Biochemist: A tryptophan on one helix of our target, a rubrerythrin diiron-binding domain-containing protein from Chloroflexota, faces the nanobody. Here are the sequences, numbered sequentially along each chain.

Target: MNQQDRTIAALFDRLIRGEKATQTFYLRLSEMFAHEPRAAEVWWKLAADEASHIHLLEQAREGLTAEQLAAPADPEFLRVARNAAAHSPEEGLAQVQTLEDAYQLAHATEHTEFNAVFEVVISELFPVAVQRPFVRSQLQEHVDRLGALEPPEWRYSVVAKRGTEGEK

Starting nanobody: QVQLVESGGGLVQAGGSLRLSCTASGRTSSILMMAWFRQAPGKEREFLATVDWSDGTAYYMDSVKGRFTISRDKGKNTVYLQMDSLKPEDTAVYYCTAIDFSGGLGEYWGQGTQVTVSS

The predicted pose of the binder on its target:
């Protein structure tokens, strides 16, 4: 829209909103699968990872001057960040009936343009006071946590629980 | 580098209340989330509740929703679990855990505190 919507500050705002949406998504999944402790712990750990991503973005933003924050952001990064912030993975929770459904939704969420932009921003463009290989290692471990939900036949057998019961 | 110490466990009659505390020490400046788990004899560890450290937003598992309240005091580096309307089925060792980030994601666990609810 205007130049304020095209800035580095706007990029950080949208990235943080996207990470918060994903954190909430995983916390909702941990609640939905609380009766299966193994699954609930994986979802909780994924939510905690998202909290670390938000922390990294906040640290990077705090290291920038007002002039840097007002500078134009890469238009493609802005497009990706806005799209992720506008299309929360929580929207798919209504269709989750089994742990397999949750797994597929989480897998799709973790293999998006958004994660690629996040990694470039934190590791290359505005690196925080951590080693880049370590940051990449942590991001890979985040994606790999879904492997703790093996095997698929178990995932099909675990039915989601909802906070709102039917008409009973 | 982070140490967690739970307290407040004990013996209580069914219907009663207890308040658990968990204090973090060491390098605590980057705590992101804290949580409570419990483990009854012969059962798997059960996730109960978690709190986002920055804004205090709390999430609860169905088994304890409405009876347990998680809260935090950032100044004391302490998370609490207020447990009301206790049932014999709540008998377990209760564990505090924290996730922090100080150059990497760290997961820390307390030693646990016993809660016994008698009928």

Structural biologist: That is the target's W44, surrounded by the binder's A35, F37, F47, T50, T97 and I99. Every structure and binding outcome here is computed, not measured. Each trial mutates the best binder so far, the parent.

Biochemist: Is the variant with T to I at position 97 and G to H at position 106 predicted to bind more strongly?

Structural biologist: Yes, it appears to, and it becomes the parent. Both sit in CDR3. I97 rests against the target's W44 as threonine does, position 106 makes no lasting contact either way, and the binder's F47 loses the target's S30. These contacts don't explain the gain.

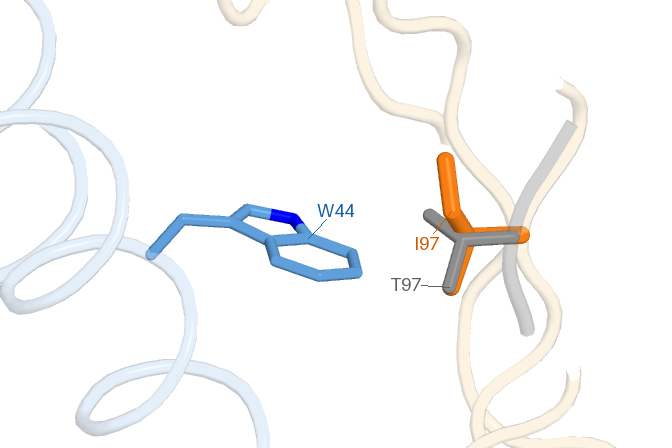
T to I at position 97 beside W44, with the old side chain gray, the new one orange and target residues blue. Dashes in these pictures mark polar contacts in a single prediction; the text counts only contacts that most of the models share.

Biochemist: Would G to N at position 104 count as affinity maturation?

Structural biologist: No, it erodes predicted affinity. This CDR3 glycine grazes the target's F134 and Q138. Asparagine settles against F134, but the binder's K65 loses its salt bridge to the target's E31. The loop may also need glycine's flexibility.

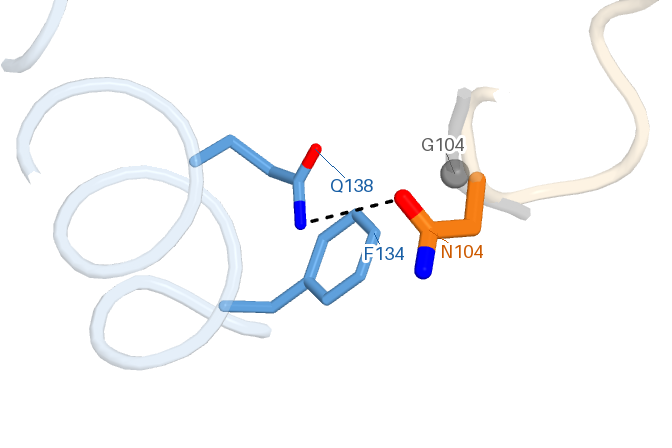
G to N at position 104, with target F134 and Q138.

Biochemist: What's the verdict on L to F at position 32 with G to R at position 103?

Structural biologist: Unfavorable: much weaker predicted binding. In the parent, L32 of CDR1 lies against the target's A51, S52 and H55, while G103 of CDR3 brushes F134. The variant has no reliable placement, and either mutation could be responsible.

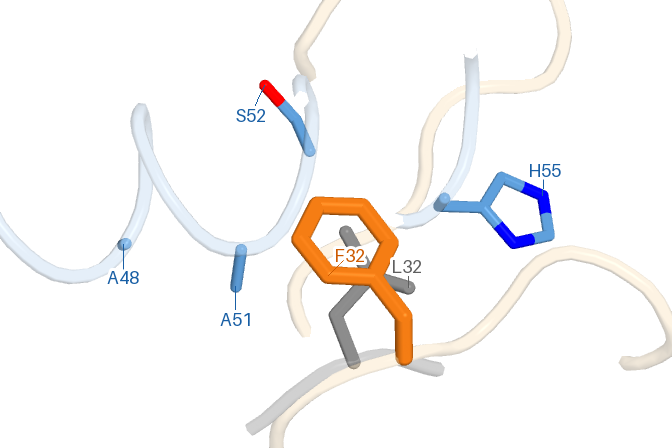
L to F at position 32, with target A48, A51, S52 and H55.

Biochemist: How does L to I at position 32 affect the favorability of binding?

Structural biologist: It goes down in the prediction. Isoleucine reaches the same target residues, A51, S52 and H55. It branches closer to the backbone than leucine, so I infer a poorer fit despite equal size.

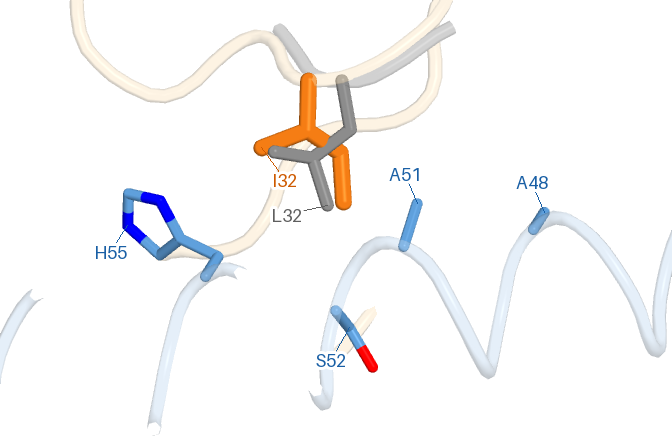
L to I at position 32, with target A48, A51, S52 and H55.

Biochemist: Tell me plainly whether A to Y at position 35 with G to L at position 104 helps or harms.

Structural biologist: It harms predicted binding greatly, leaving no dependable pose. The binder's small A35, in CDR1, sits directly against the target's W44, where tyrosine may not fit. But leucine also replaces the flexible glycine near F134, so the blame is unresolved.

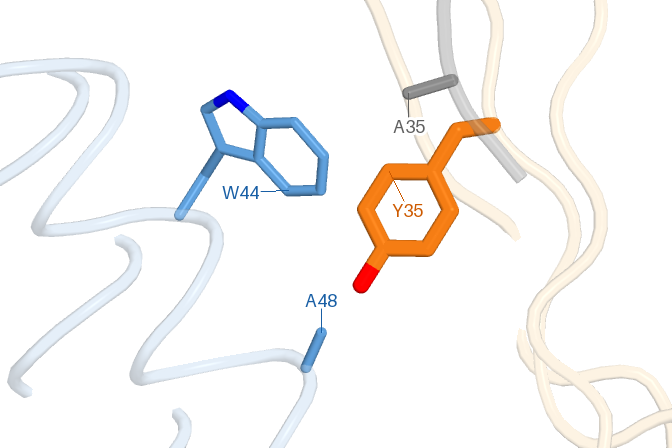
A to Y at position 35, with target W44 and A48.

Biochemist: After S to F at position 30, does binding go down?

Structural biologist: Yes, the prediction drops sharply. This CDR1 serine only skims the target's H55, and phenylalanine finds no stable partner. So small a contact change doesn't explain the loss.

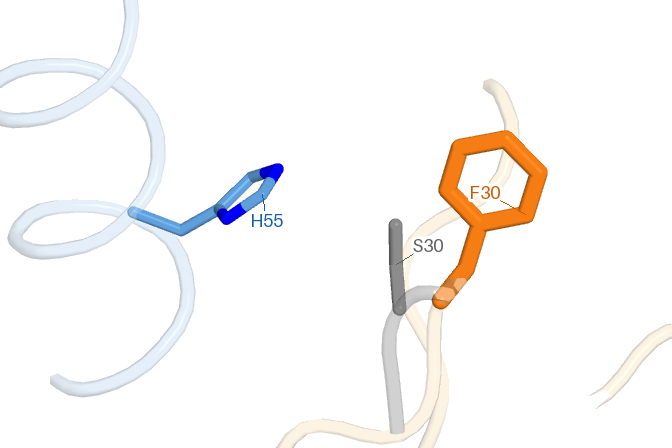
S to F at position 30, with target H55.

Biochemist: Are Y to Q at position 59 and F to R at position 101 predicted to strengthen binding?

Structural biologist: No, it appears weaker, and the pose shifts. In CDR2, Y59 leans on the target's L27, whereas glutamine hydrogen-bonds to that residue's backbone and to S30 and E31. In CDR3, F101 covers the target's S52, H55, L56 and F134. Arginine keeps H55 and makes a backbone hydrogen bond with S52, but loses the other two. Perhaps the polar bonds cannot repay the lost hydrophobic packing.

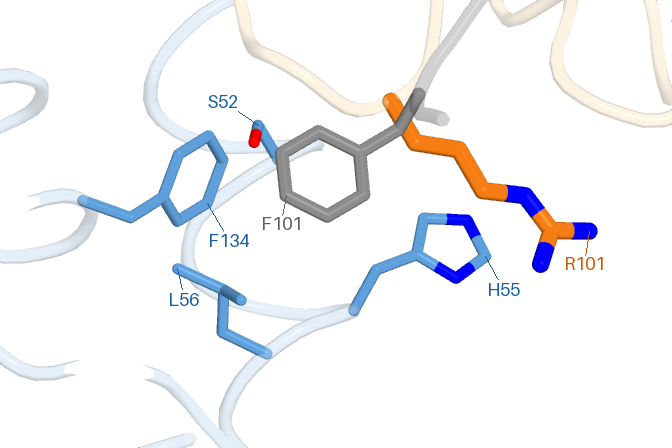
F to R at position 101, with target S52, H55, L56 and F134.

Biochemist: Would L to N at position 32 with F to I at position 101 mature affinity?

Structural biologist: No, predicted affinity erodes severely. N32 keeps the target's A51 and hydrogen-bonds to Q23, but leaves S52 and H55. I101 contacts A51, S52 and H55 without reaching L56 or F134. The binder's I97 also loses the target's W44. A new salt bridge from binder D62 to target K161 apparently cannot compensate.

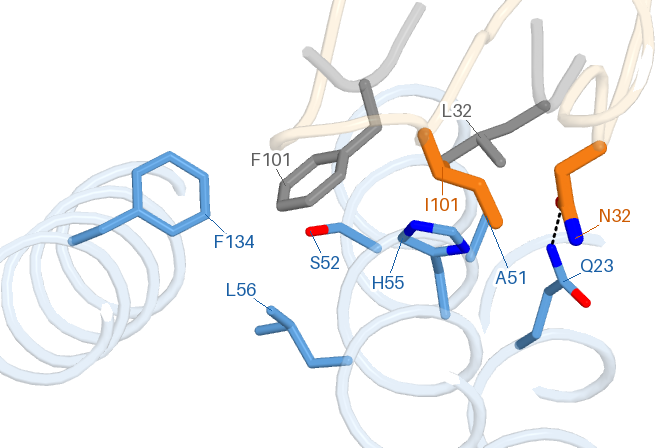
F to I at position 101 and L to N at position 32, with target Q23, A51, S52, H55, L56 and F134.

Biochemist: And the verdict on L to F at position 32 alone?

Structural biologist: Very unfavorable for predicted binding, with no trustworthy pose. This mutation therefore does major damage without the arginine at 103. The ring is probably too bulky for leucine's place against the target's A51, S52 and H55.

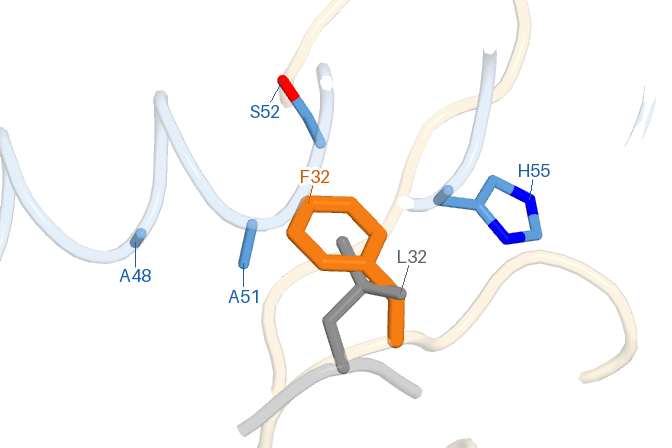
L to F at position 32, with target A48, A51, S52 and H55.

Biochemist: How does binding respond to Y to T at position 59 with I to T at position 97?

Structural biologist: Its predicted favorability goes up, and this becomes the parent. T59 only grazes the target's L27, where tyrosine packs, and the restored T97 still meets W44. The contacts don't explain the improvement, but it shows that neither Y59 nor I97 is indispensable. H106 stays.

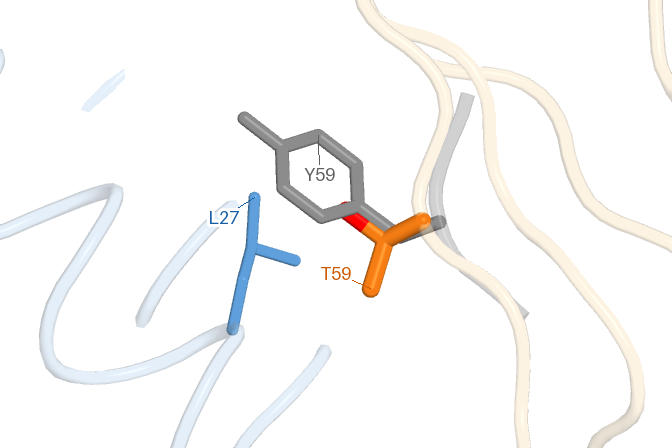
Y to T at position 59, with target L27.

Biochemist: Does T to Y at position 50 with F to Y at position 101 help or harm?

Structural biologist: It harms predicted binding badly, and the placement becomes uncertain. The binder's T50, in CDR2, both touches and hydrogen-bonds to the target's W44, so tyrosine could crowd that spot. Y101 could bring a hydroxyl up to the target's nonpolar L56 and F134. The effects can't be separated.

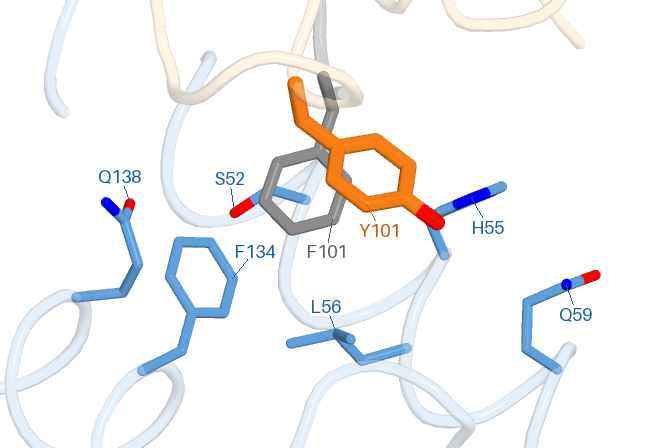
F to Y at position 101, overlaid on the parent's pose, with target S52, H55, L56 and F134.

Biochemist: Does binding fall after L to V at position 105?

Structural biologist: No, it is predicted to rise, and V105 joins the parent. This CDR3 leucine presses on the target's D49, while valine only brushes D49, S52, Q138 and R145. The shorter side chain may spare a charged carboxylate an awkward nonpolar neighbor.

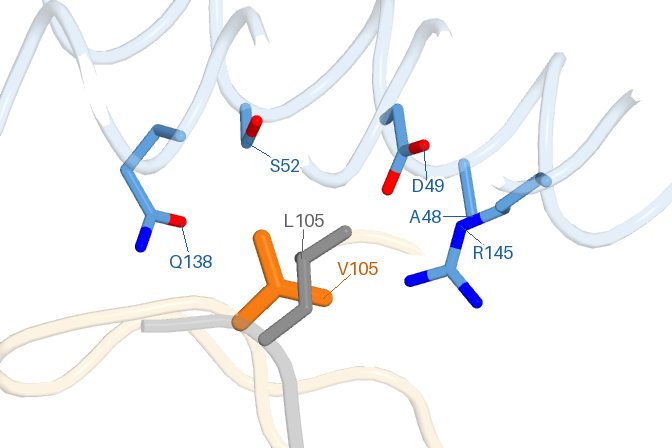
L to V at position 105, with target D49, S52, Q138 and R145.

Biochemist: Is G to F at position 103 predicted to bind more strongly?

Structural biologist: No, it appears comparable, so the parent stays. Like glycine, the ring makes only glancing contact with the target's F134.

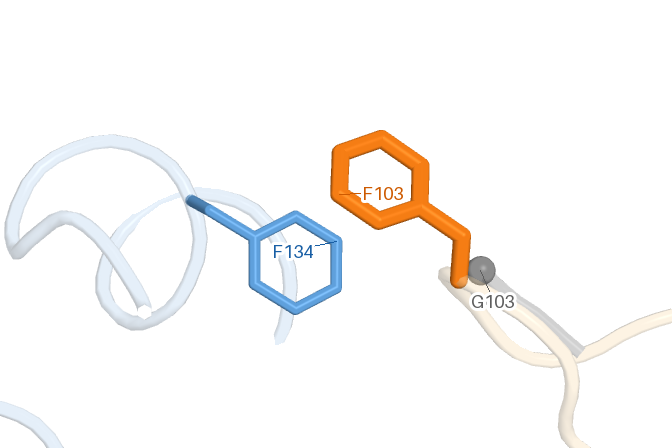
G to F at position 103, with target F134.

Biochemist: Would G to Y at position 103 mature affinity?

Structural biologist: No, predicted affinity stays about flat, and glycine is kept. Tyrosine also just skims the target's F134, suggesting that this position has room but little to grip.

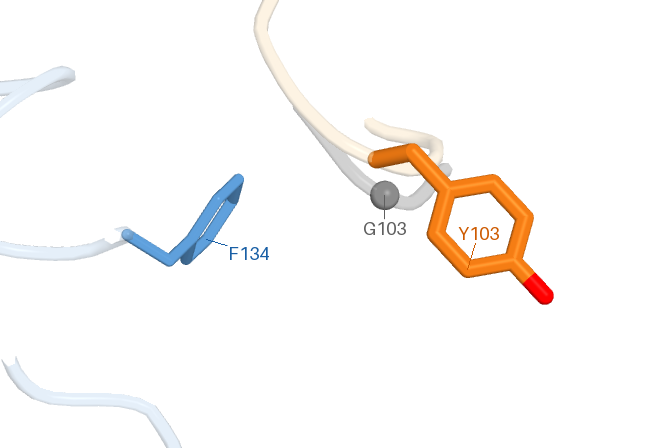
G to Y at position 103, with target F134.

Biochemist: What's the verdict on F to H at position 101 with V to L at position 105?

Structural biologist: Unfavorable: far weaker predicted binding. The smaller, more polar histidine loses the target's F134 and only brushes S52, H55 and L56. Leucine returns to D49, and the binder's T97 loses the target's W44. Leucine is already the poorer choice at 105, but the size of this drop suggests histidine costs something too.

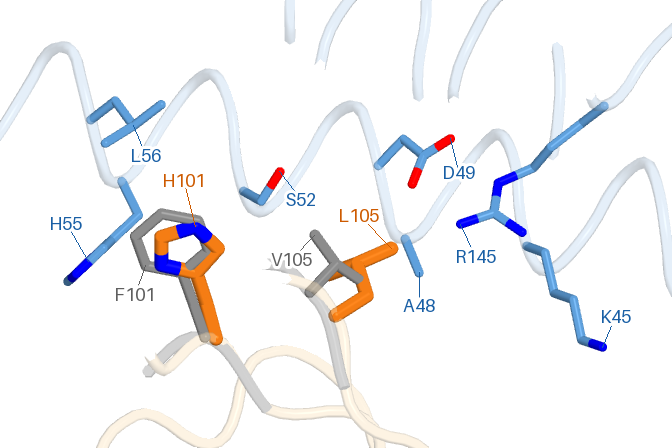
F to H at position 101 and V to L at position 105, with target D49, S52, H55 and L56.

Biochemist: How do T to I at position 50 and F to M at position 101 affect binding?

Structural biologist: Its predicted favorability falls steeply, and no credible pose emerges. Isoleucine lacks threonine's hydroxyl for bonding to the target's W44, and methionine lacks the flat ring that covers H55, L56 and F134. Either loss could matter.

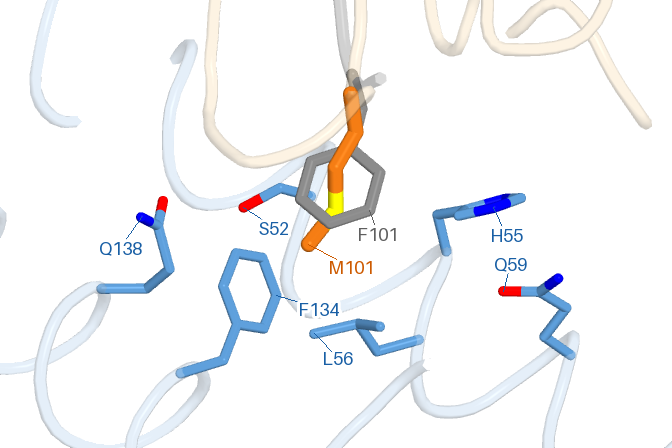
F to M at position 101, with target S52, H55, L56 and F134.

Biochemist: Plainly, does L to G at position 32 with M to R at position 33 help or harm?

Structural biologist: It does great harm to predicted binding, and the pose cannot be trusted. Glycine removes the side chain facing the target's A51, S52 and H55. The neighboring M33 lies on the target's L27, A48 and A51, a nonpolar patch that probably suits a charged arginine poorly.

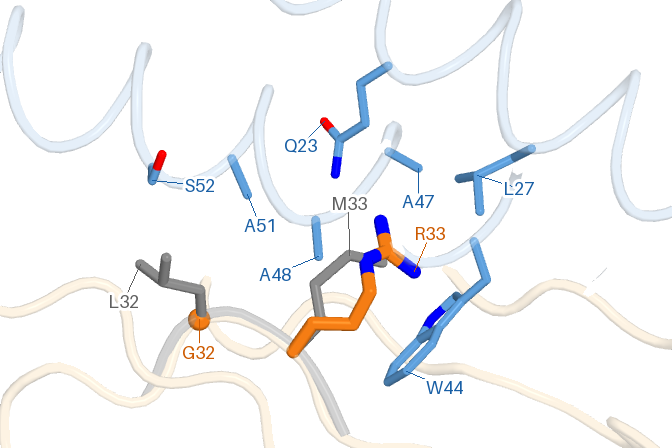
M to R at position 33 and L to G at position 32, overlaid on the parent's pose, with target L27, A48, A51 and S52.

Biochemist: After A to F at position 58 and I to L at position 99, does binding go down?

Structural biologist: Yes, predicted binding drops a long way. Position 58, in CDR2, has no persistent contact either way. In CDR3, L99 keeps isoleucine's contacts with the target's W44 and A48 and adds K45. The binder's M33 trades A51 for W44 and A47, and its L32 loses H55. That suggests disturbed CDR1 packing, though from which mutation is unclear.

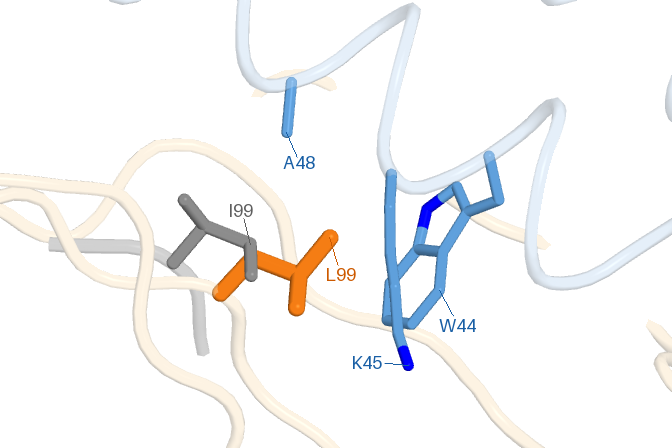
I to L at position 99, with target W44, K45 and A48.

Biochemist: Which design comes out best overall?

Structural biologist: The one carrying Y to T at position 59, L to V at position 105 and G to H at position 106. It is predicted to bind far better than the start, with a confidently modelled interface.

Final nanobody: QVQLVESGGGLVQAGGSLRLSCTASGRTSSILMMAWFRQAPGKEREFLATVDWSDGTATYMDSVKGRFTISRDKGKNTVYLQMDSLKPEDTAVYYCTAIDFSGGVHEYWGQGTQVTVSS

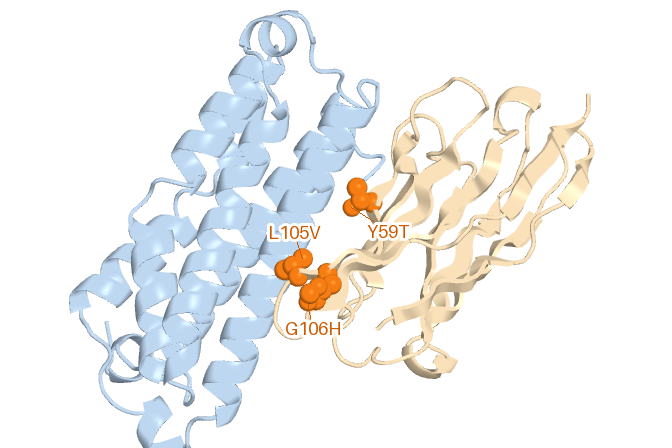
The final complex, with the target pale blue, the binder pale orange and side chains differing from the start as orange spheres.

Biochemist: So what does this target want from a binder?

Structural biologist: The predictions favor enclosing the target's W44 with a small A35, aromatic F37 and F47, a hydrogen-bonding T50, and T97 and I99. Beside these, the binder's hydrophobic M33, L32 and F101 cover the target's L27, A48, A51, S52, H55, L56 and F134. Leucine beats both isoleucine and phenylalanine at 32. Every variant replacing F101 fares worse, though each carries a second mutation. Around this core, binder R45 and E107 form salt bridges with target E41 and K45, and binder D52 hydrogen-bonds to target Q23.

At the margins, the predictions favor valine over leucine at 105 and glycine at 104, while aromatic rings at 103 bring no gain. They argue against phenylalanine at 30 or 32, against crowding W44, and against trading the hydrophobic core's packing for extra polar contacts.